The surface this binder covers is a run of target helices with loops at the edges, greasy along its middle and heavily charged toward one end. It belongs to a DUF1653 domain-containing protein from Clostridium sp. AF02-29. The binder is a minibinder of 82 residues built from three helices.

Target sequence: MPLVANVPNGRKGWKIVKCPECGAACWYRPEQEQVRAIAVCTMINGNWRSPSSVLAVAGRIVILHVKERKMRFKKGDVIRHFKREMLTKEQIEENGALFTYEFLGVAEHTETKEKLVLYKALYDGESIGLPVKKGDIFARPYDMFFSEVDYQKYPGIKQKYRFEF

Starting binder sequence: SLSKKQKKALRDIGKSMYEEVQQDDELTDEIKKNLKKIIVLTFDFMINHPDPSKKQSRKYYKEIDKVMPKLLKATDEDLKNQ

The predicted pose of the binder on its target:
């Protein structure tokens, strides 16, 4: 079951939603949410201790797991950005820290409540034409940080996620 | 009992959920295995026993009580093996 609510394009997840008719937790696909949730609820007749509640619990376990898996990085972990794969052997040999970062944690934007991942550059980017200084701290939206590499834009990349160990 | 149209709708929903789990690259094989089993058990129960007896309900929930902890354990093991 796809469990990331904002998985981009073509990876559809079942999500836990409340049925508008009975309030029971239900699974749905985004493009068919109303029909499937209502149909399951109607057939079960609103029973909170029902098969739909079983599906909701199973889905919640896996949704919480995917969220916790994304938080596998711990403060101080060294991680790499996928663009490191675009470096030449000579560039890596001269500066092995290029495109590596220290994971600092997750912050909440106080006004918007948006979750931001904080990370610190472990390299100076001048040699590869980037305005990055060792120690610079960046913030990136949580879901974007943990997102997959866009292989349409970067077809030669082997790394699945934008940031990995 | 359920109409023919209602049974078809449930089968289609169950099949779709099963296939989405199977295609999900973020899930381990063990998570997929247990989640698919819950989907199958649950939709078979809803389709075949829409007005279940007490005995039929107990049998269903007894099977779920075996599988749900395995799903939880599979998620814990995935986190440990990272």
């Amino acid at each position: 079951m796809p469990l990331v609510a904002n998985v981009p394009n073509g990876r559809k997840g079942w999500k836990i939603v409340k049925c508008p008719e009975c309030g029971a937790a239900c699974w749905y696909r985004p493009e068919q949410e109303q029909v499937r949730a209502i149909a399951v609820c109607t057939m079960i007749n609103g029973n909170w201790r029902s098969p739909s509640s079983v599906l909701a619990v199973a889905g919640r376990i896996v949704i919480l797991h995917v969220k916790e898996r994304k938080m596998r990085f711990k403060k101080g972990d060294v991680i790499r950005h996928f663009k490191r794969e675009m470096l030449t052997k000579e560039q890596i040999e001269e500066n092995g820290a290029l495109f590596t970062y220290e994971f600092l944690g997750v912050a909440e934007h106080t006004e918007t409540k948006e979750k931001l991942v904080l990370y610190k550059a472990l390299y100076d980017g001048e040699s590869i034409g980037l305005p990055v200084k060792k120690g610079d701290i960046f913030a990136r939206p949580y879901d974007m940080f943990f997102s997959e590499v866009d292989y349409q834009k970067y077809p030669g990349i082997k790394q699945k996620y934008r940031f990995e160990f | 009992s359920l109409s023919k149209k209602q049974k078809k709708a449930l089968r289609d929903i169950g099949k779709s959920m099963y296939e989405e789990v199977q295609q999900d690259d973020e899930l381990t094989d063990e998570i997929k295995k247990n989640l698919k089993k819950i989907i199958v058990l649950t939709f078979d129960f809803m389709i075949n026993h829409p007005d279940p007896s007490k005995k039929q309900s107990r049998k269903y929930y007894k099977e779920i009580d075996k599988v749900m902890p395995k799903l939880l354990k599979a998620t814990d093991e995935d986190l440990k093996n990272q």

On the target, V40, M43, P51, V54, L55, A58, I61 and V62 supply most of the greasy helical surface. H65, R69, K70 and R36 bring positive or potentially positive charge, with E68 as an acidic neighbor. Loop residues such as M1, P2, R29, W48, S50 and R72 frame the patch. Every pose and every ranking here comes from a structure prediction model's score for the interface; nothing has been tested in the lab. The starting design is the first incumbent, and its modelled pose is too uncertain for any contact to be read from it.

Q: What happens when the binder takes D24H/M46I/Y60D together? D24 is in a loop, M46 in helix 2 and Y60 in helix 3, and none has a contact that can be trusted yet.

A: This candidate ranks worse than the incumbent, which stays. The new residues have no dependable pose either, so the contacts do not explain the drop, and three replacements at once leave no single one to blame.

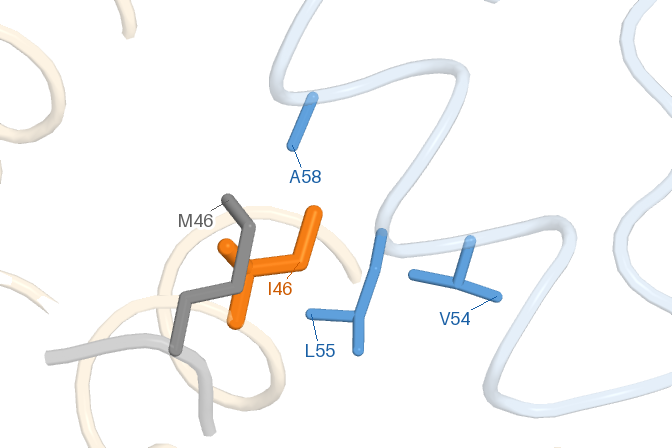
Close-up of M46I, with the old side chain gray, the new one orange and target residues V54, L55 and A58 blue. Throughout, dashed lines are the polar contacts of just the one model drawn; only those that persist from model to model count as bonds in the text.

Q: Next comes S16Q/L71Y/T75N, one replacement in helix 1 and two in helix 3. The old residues again have no readable contacts. Does the added polarity pay?

A: Predicted affinity is lower, and the incumbent is kept. No reliable contacts appear at any of the three positions, so the cause stays open and cannot be pinned on one of them.

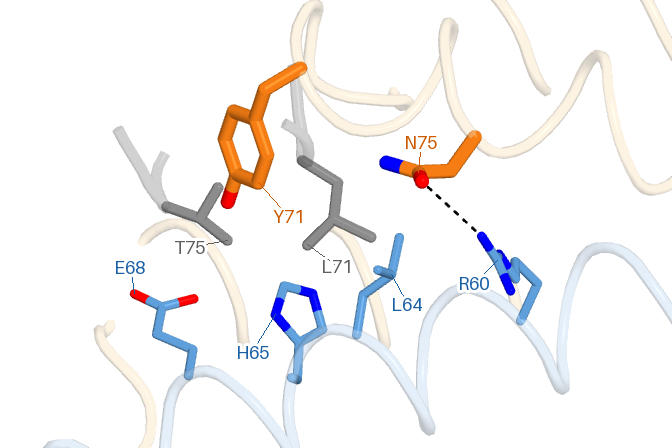
Close-up of L71Y and T75N near target residues R60, L64, H65 and E68.

Q: A9 is a small residue in helix 1 with no trustworthy contact. What does A9V, a modest gain in greasy bulk, do?

A: By the score it is level with the incumbent, which is retained. V9 has no clear pose on the target, so there is no contact to weigh.

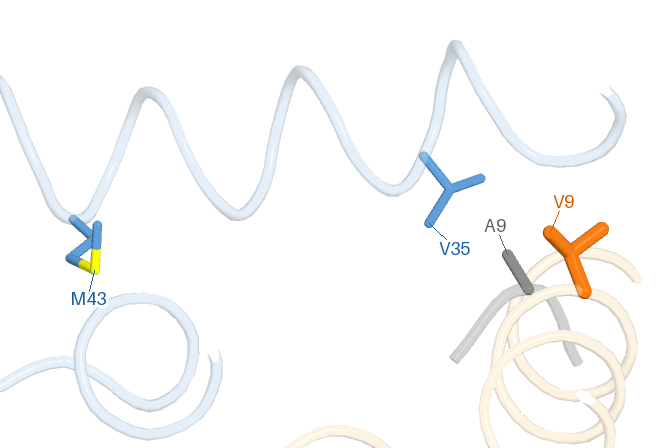
Close-up of A9V, with target residues V35 and M43 drawn.

Q: M46 in helix 2 now changes alone, as M46H. Its contacts are still unreadable in the incumbent. Can an aromatic, more polar side chain stand in for methionine?

A: The candidate is inferior by the score and is set aside. H46 shows no dependable contact. One possible reason is that histidine is more polar than methionine, though the pose is too unsure to test that.

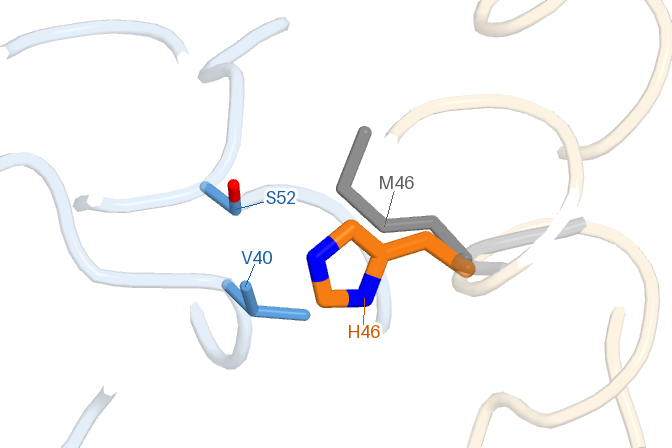
Close-up of M46H, with target residues V40 and S52 drawn.

Q: T42, also in helix 2 and also without a readable contact, becomes the much larger tryptophan in T42W. Is there room?

A: It ranks worse, so the incumbent remains. W42 has no confident placement. Its size may be the trouble, but no contact confirms this.

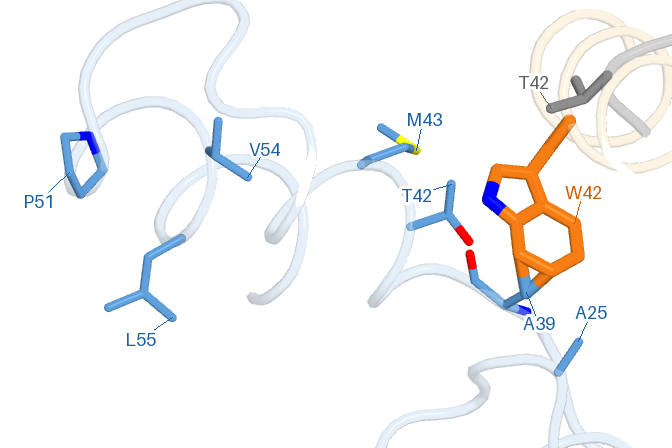
Close-up of T42W, with target residues A25, A39, T42, M43, P51, V54 and L55 drawn.

Q: Back at A9 in helix 1, which has no readable contact, A9M offers a longer, flexible, greasy side chain. Does length help where valine's bulk was tried?

A: Predicted affinity is about the same, and the incumbent holds its place. M9 makes no lasting contact with the target, which fits a position that matters little to the interface.

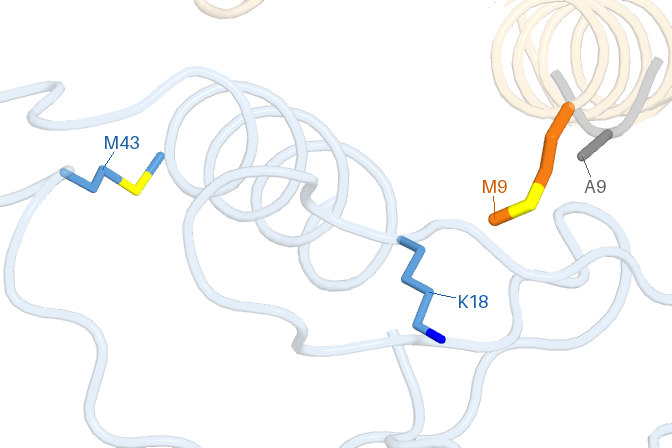
Close-up of A9M, with target residues K18 and M43 drawn.

Q: D65 lies in helix 3, with no contact that can be read. D65N keeps nearly the same size but removes the negative charge. What follows?

A: This candidate ranks far better and becomes the incumbent, so N65 is carried forward. N65 now rests against the target's M43 and hydrogen-bonds to its W48. A likely reason is that a neutral amide suits this mostly uncharged spot better than a carboxylate.

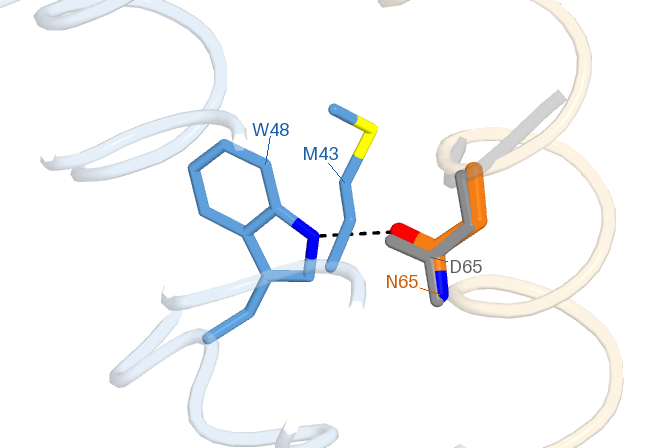
Close-up of D65N beside target residues M43 and W48.

Q: With a readable pose, L79 near the end of helix 3 is seen lying against the target's H65, E68, R69 and R72. What if it turns acidic, as L79D?

A: Predicted affinity is far lower, and leucine stays. D79 gains no partner here and sits near E68, which is also negative, while the binder's Q82 loses its contact with R69. Lost greasy contact and like charge together probably account for the fall.

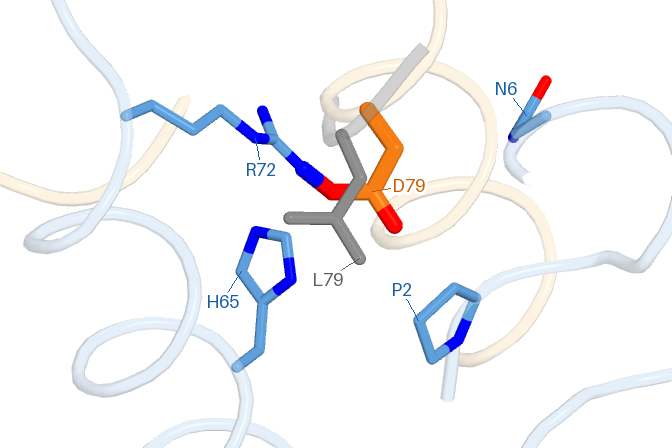
Close-up of L79D, with target residues P2, N6, H65 and R72 drawn.

Q: Now D24E/T75L/L79D are made together. In the incumbent, D24 has no lasting contact, T75 hydrogen-bonds to R36 and touches H65, and L79 covers H65, E68, R69 and R72. Does aspartate at 79 fare differently in this company?

A: The candidate ranks better, and all three replacements join the incumbent. E24 touches V66 and L75 stays against H65. D79 now forms salt bridges with R29 and R36 and hydrogen bonds with H65 and the backbone of M1, although E68 is still close. Its negative charge probably suits those arginines. Since L79D alone did badly on the same incumbent, at least one of its companions must matter, but which one is not isolated.

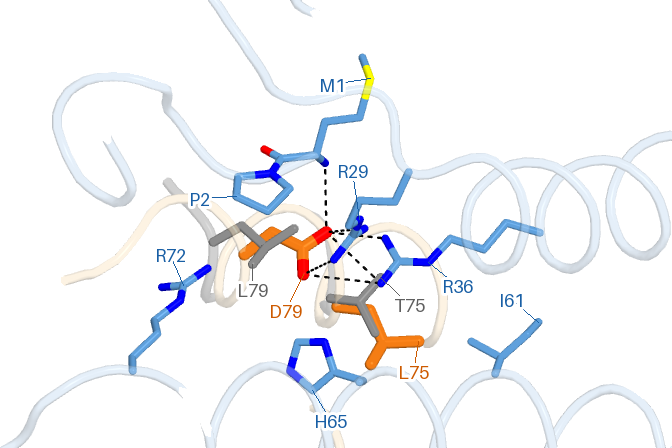
Close-up of T75L and L79D among target residues M1, P2, R29, R36, I61, H65 and R72.

Q: M68 in helix 3 touches the target's M43 and W48. What does the broader, aromatic M68W do?

A: It is far inferior by the score, and M68 stays. W68 keeps W48 and reaches V57, A58 and I61, yet elsewhere the binder loses Y61's hydrogen bond to the backbone of S50, N65's contact with M43 and L72's contact with R36. The larger side chain probably disturbs its neighbors, costing more than it gains.

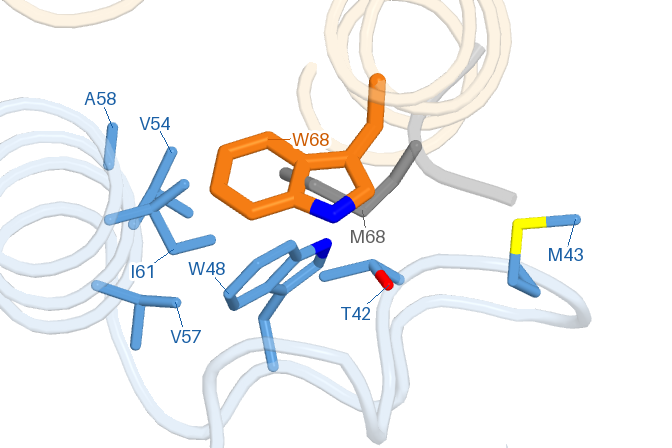
Close-up of M68W, with target residues T42, M43, W48, V54, V57, A58 and I61 drawn.

Q: I38 in helix 2 only grazes the target's V54. Is it safe to make it small and polar with I38S?

A: Predicted affinity drops by a large margin, so isoleucine is kept. S38 makes only a slight contact with L55. The local change looks too small to explain the result, but contacts by E26, Y61 and N65 vanish too, which suggests that the whole pose suffers.

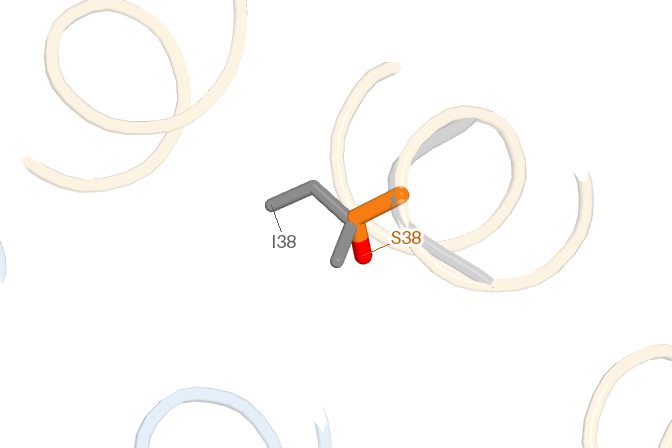
Close-up of I38S, where no target residue is close enough to be drawn.

Q: Consider F43L/D79Q/Q82L. F43 in helix 2 lies on L55; D79 in helix 3 has its salt bridges with R29 and R36 and its hydrogen bonds; Q82 in the end loop touches N6. Can these side chains be traded for a smaller greasy one, a neutral one and a greasy one?

A: The incumbent stays, because this candidate ranks far worse. L43 scarcely meets L55, Q79 has only faint contact with H65 and R72, and L82 moves to V106. The hydrogen bonds from Y61 to the backbone of S50 and from the backbone of K80 to N6 are lost as well. Neutral glutamine cannot form D79's salt bridges, a plausible part of the loss, but the three effects are not separated.

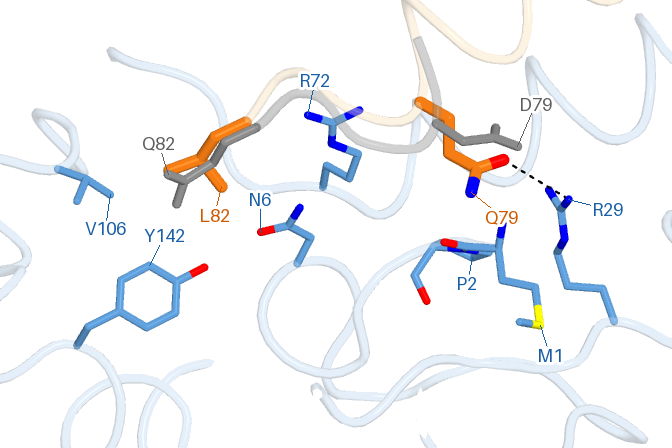
Close-up of D79Q and Q82L, with target residues M1, P2, N6, R29, R72, V106 and Y142 drawn.

Q: D78, next door in helix 3, hydrogen-bonds to H65 and forms a salt bridge with R69, to which its backbone also hydrogen-bonds. What remains after D78G?

A: By the score the candidate is far inferior, and D78 is retained. G78 has no trustworthy pose. Glycine has no side chain to carry the charge that pairs with R69, which is probably a good part of the cost.

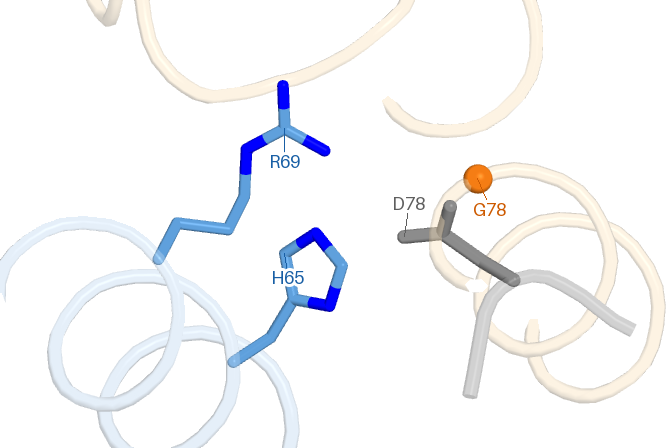
Close-up of D78G beside target residues H65 and R69.

Q: Y61 in helix 3 lies against W48 and S50, and its side chain hydrogen-bonds to the backbone of S50. Would a purely greasy residue do, as in Y61L?

A: No such swap is favored: predicted affinity is far lower, and tyrosine stays. L61 has no dependable pose. Leucine lacks both the aromatic ring and the hydroxyl group, so it cannot replace that hydrogen bond, a likely reason for the loss.

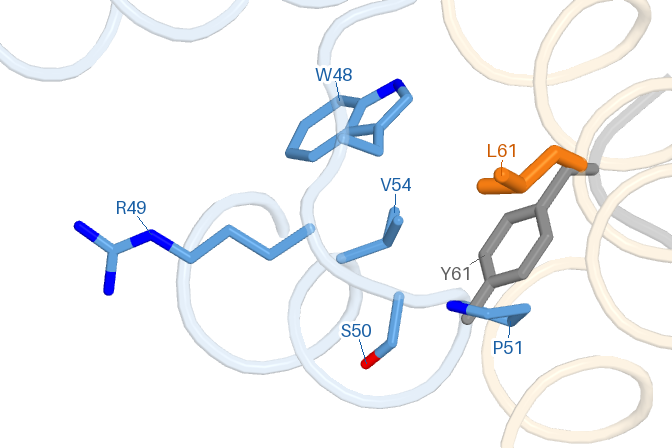
Close-up of Y61L, with target residues W48, R49, S50, P51 and V54 drawn.

Q: E26 sits in the loop between helices 1 and 2, touching V66, R69 and K70 and forming a salt bridge with K74. E26W gives up the charge for a large aromatic ring. Is that a fair trade?

A: The model says so: this candidate ranks better and is the new incumbent, with W26 carried forward. W26 keeps V66, R69 and K70, loses the salt bridge and adds F146. The wide, greasy ring probably gains more from F146 and V66 than the charge gave.

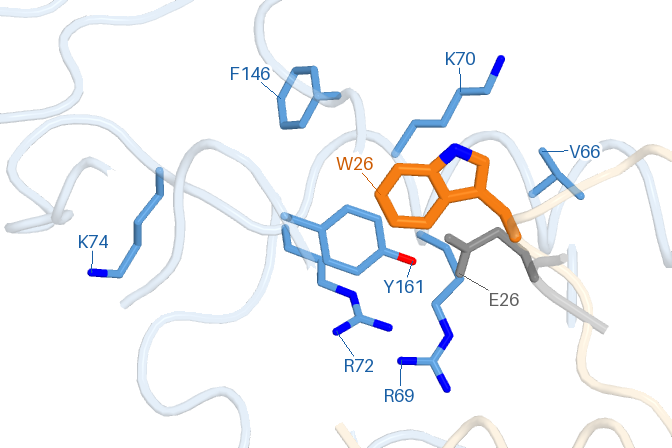
Close-up of E26W, with target residues V66, R69, K70, R72, K74, F146 and Y161 drawn.

Q: A9 returns, now known to have no lasting target contact. What does a charged side chain do there, as A9E?

A: The score barely separates the two, and the incumbent keeps its alanine. E9 makes no steady contact with the target either, so the small effect is unsurprising.

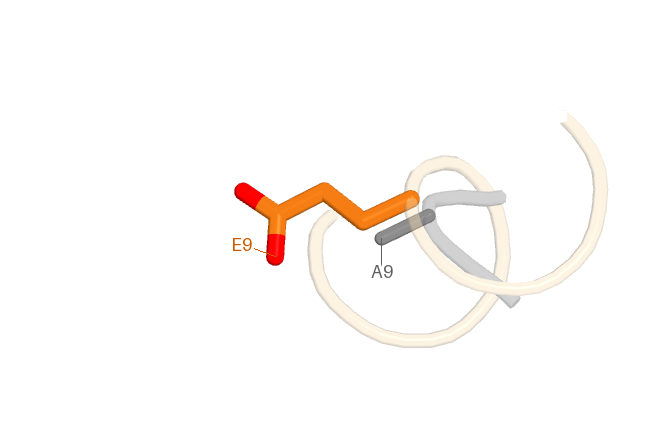
Close-up of A9E, where no target residue is close enough to be drawn.

Q: P69L/L75M/D79L all fall in helix 3. P69 touches M43, L75 touches H65, and D79 holds R29 and R36 by charge. Can greasy contact replace that charge?

A: This candidate is far inferior by the score and is not carried forward. L69 still meets M43, M75 adds I61 and V62 to H65, and L79 covers H65, E68, R69 and R72. However, the salt bridges to R29 and R36 disappear, as does Y61's hydrogen bond to the backbone of S50. The lost charge pairing may weigh most, but the replacements are not tested apart.

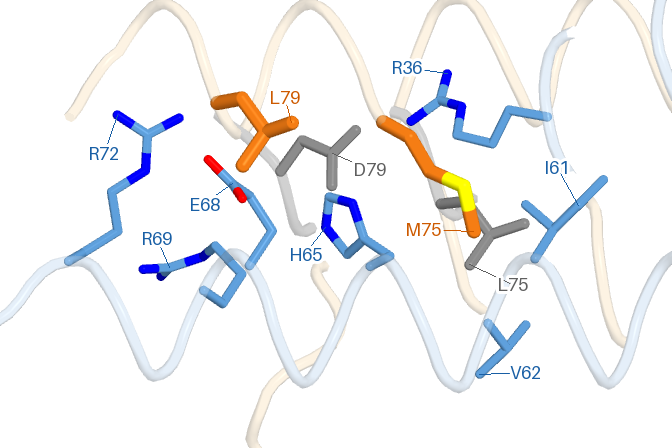
Close-up of L75M and D79L, with target residues R36, I61, V62, H65, E68, R69 and R72 drawn.

Q: Finally, E20 in helix 1 has no lasting contact with the target. Does E20A, which removes its charge, change anything?

A: It ranks about the same, and the incumbent stays. A20 makes no steady contact either, in keeping with a residue away from the interface.

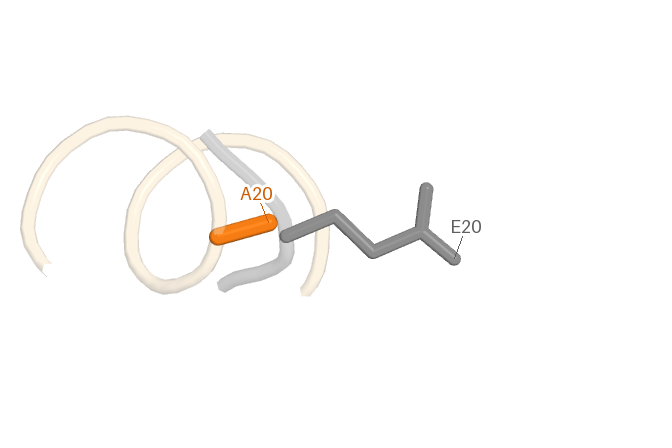
Close-up of E20A, where no target residue is close enough to be drawn.

The overall best is therefore the incumbent that gained E26W. It differs from the starting design by D24E/E26W/D65N/T75L/L79D, and it ranks far better, with a confident predicted interface.

Final binder sequence: SLSKKQKKALRDIGKSMYEEVQQEDWLTDEIKKNLKKIIVLTFDFMINHPDPSKKQSRKYYKEINKVMPKLLKALDEDDKNQ

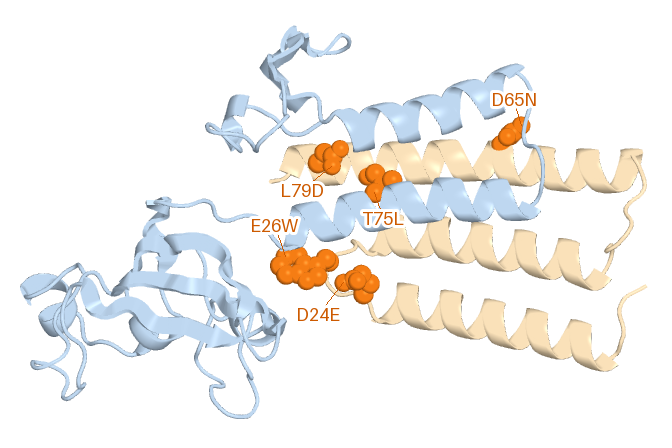
The whole final complex, target pale blue and binder pale orange, with the side chains that differ from the start as orange spheres.

What does this target want from a binder? The predictions favor helix 3 as the main contact, supported by helix 2 and the loop before it. Near W48 and S50, they favor tyrosine at 61, neutral asparagine at 65 and methionine at 68; leucine at 61 and tryptophan at 68 both cost a great deal.

Toward the charged end, they favor acids facing the target's basic residues: D78 with R69, and D79 with R29 and R36. The advice on 79 is conditional. Aspartate there fails alone and succeeds only alongside E24 and L75, while later returns to a neutral residue came with other replacements and ranked far worse. L75 lies on H65, but its own share is likewise unproven.

In the loop, a large aromatic at 26 is favored, where it meets V66 and F146. In helix 2, the final model places T42 and M46 on P51, and T42 and F43 on L55. Tryptophan at 42 and histidine at 46 were both worse, though tried before the pose was clear. I38 should stay greasy even though it hardly touches the target.

Positions 9 and 20 look tolerant, so changes there are unlikely to buy much predicted affinity. The things to avoid are removing an acid that has a basic partner, placing one near E68 without such a partner, and forcing bulk into a spot that is already well filled.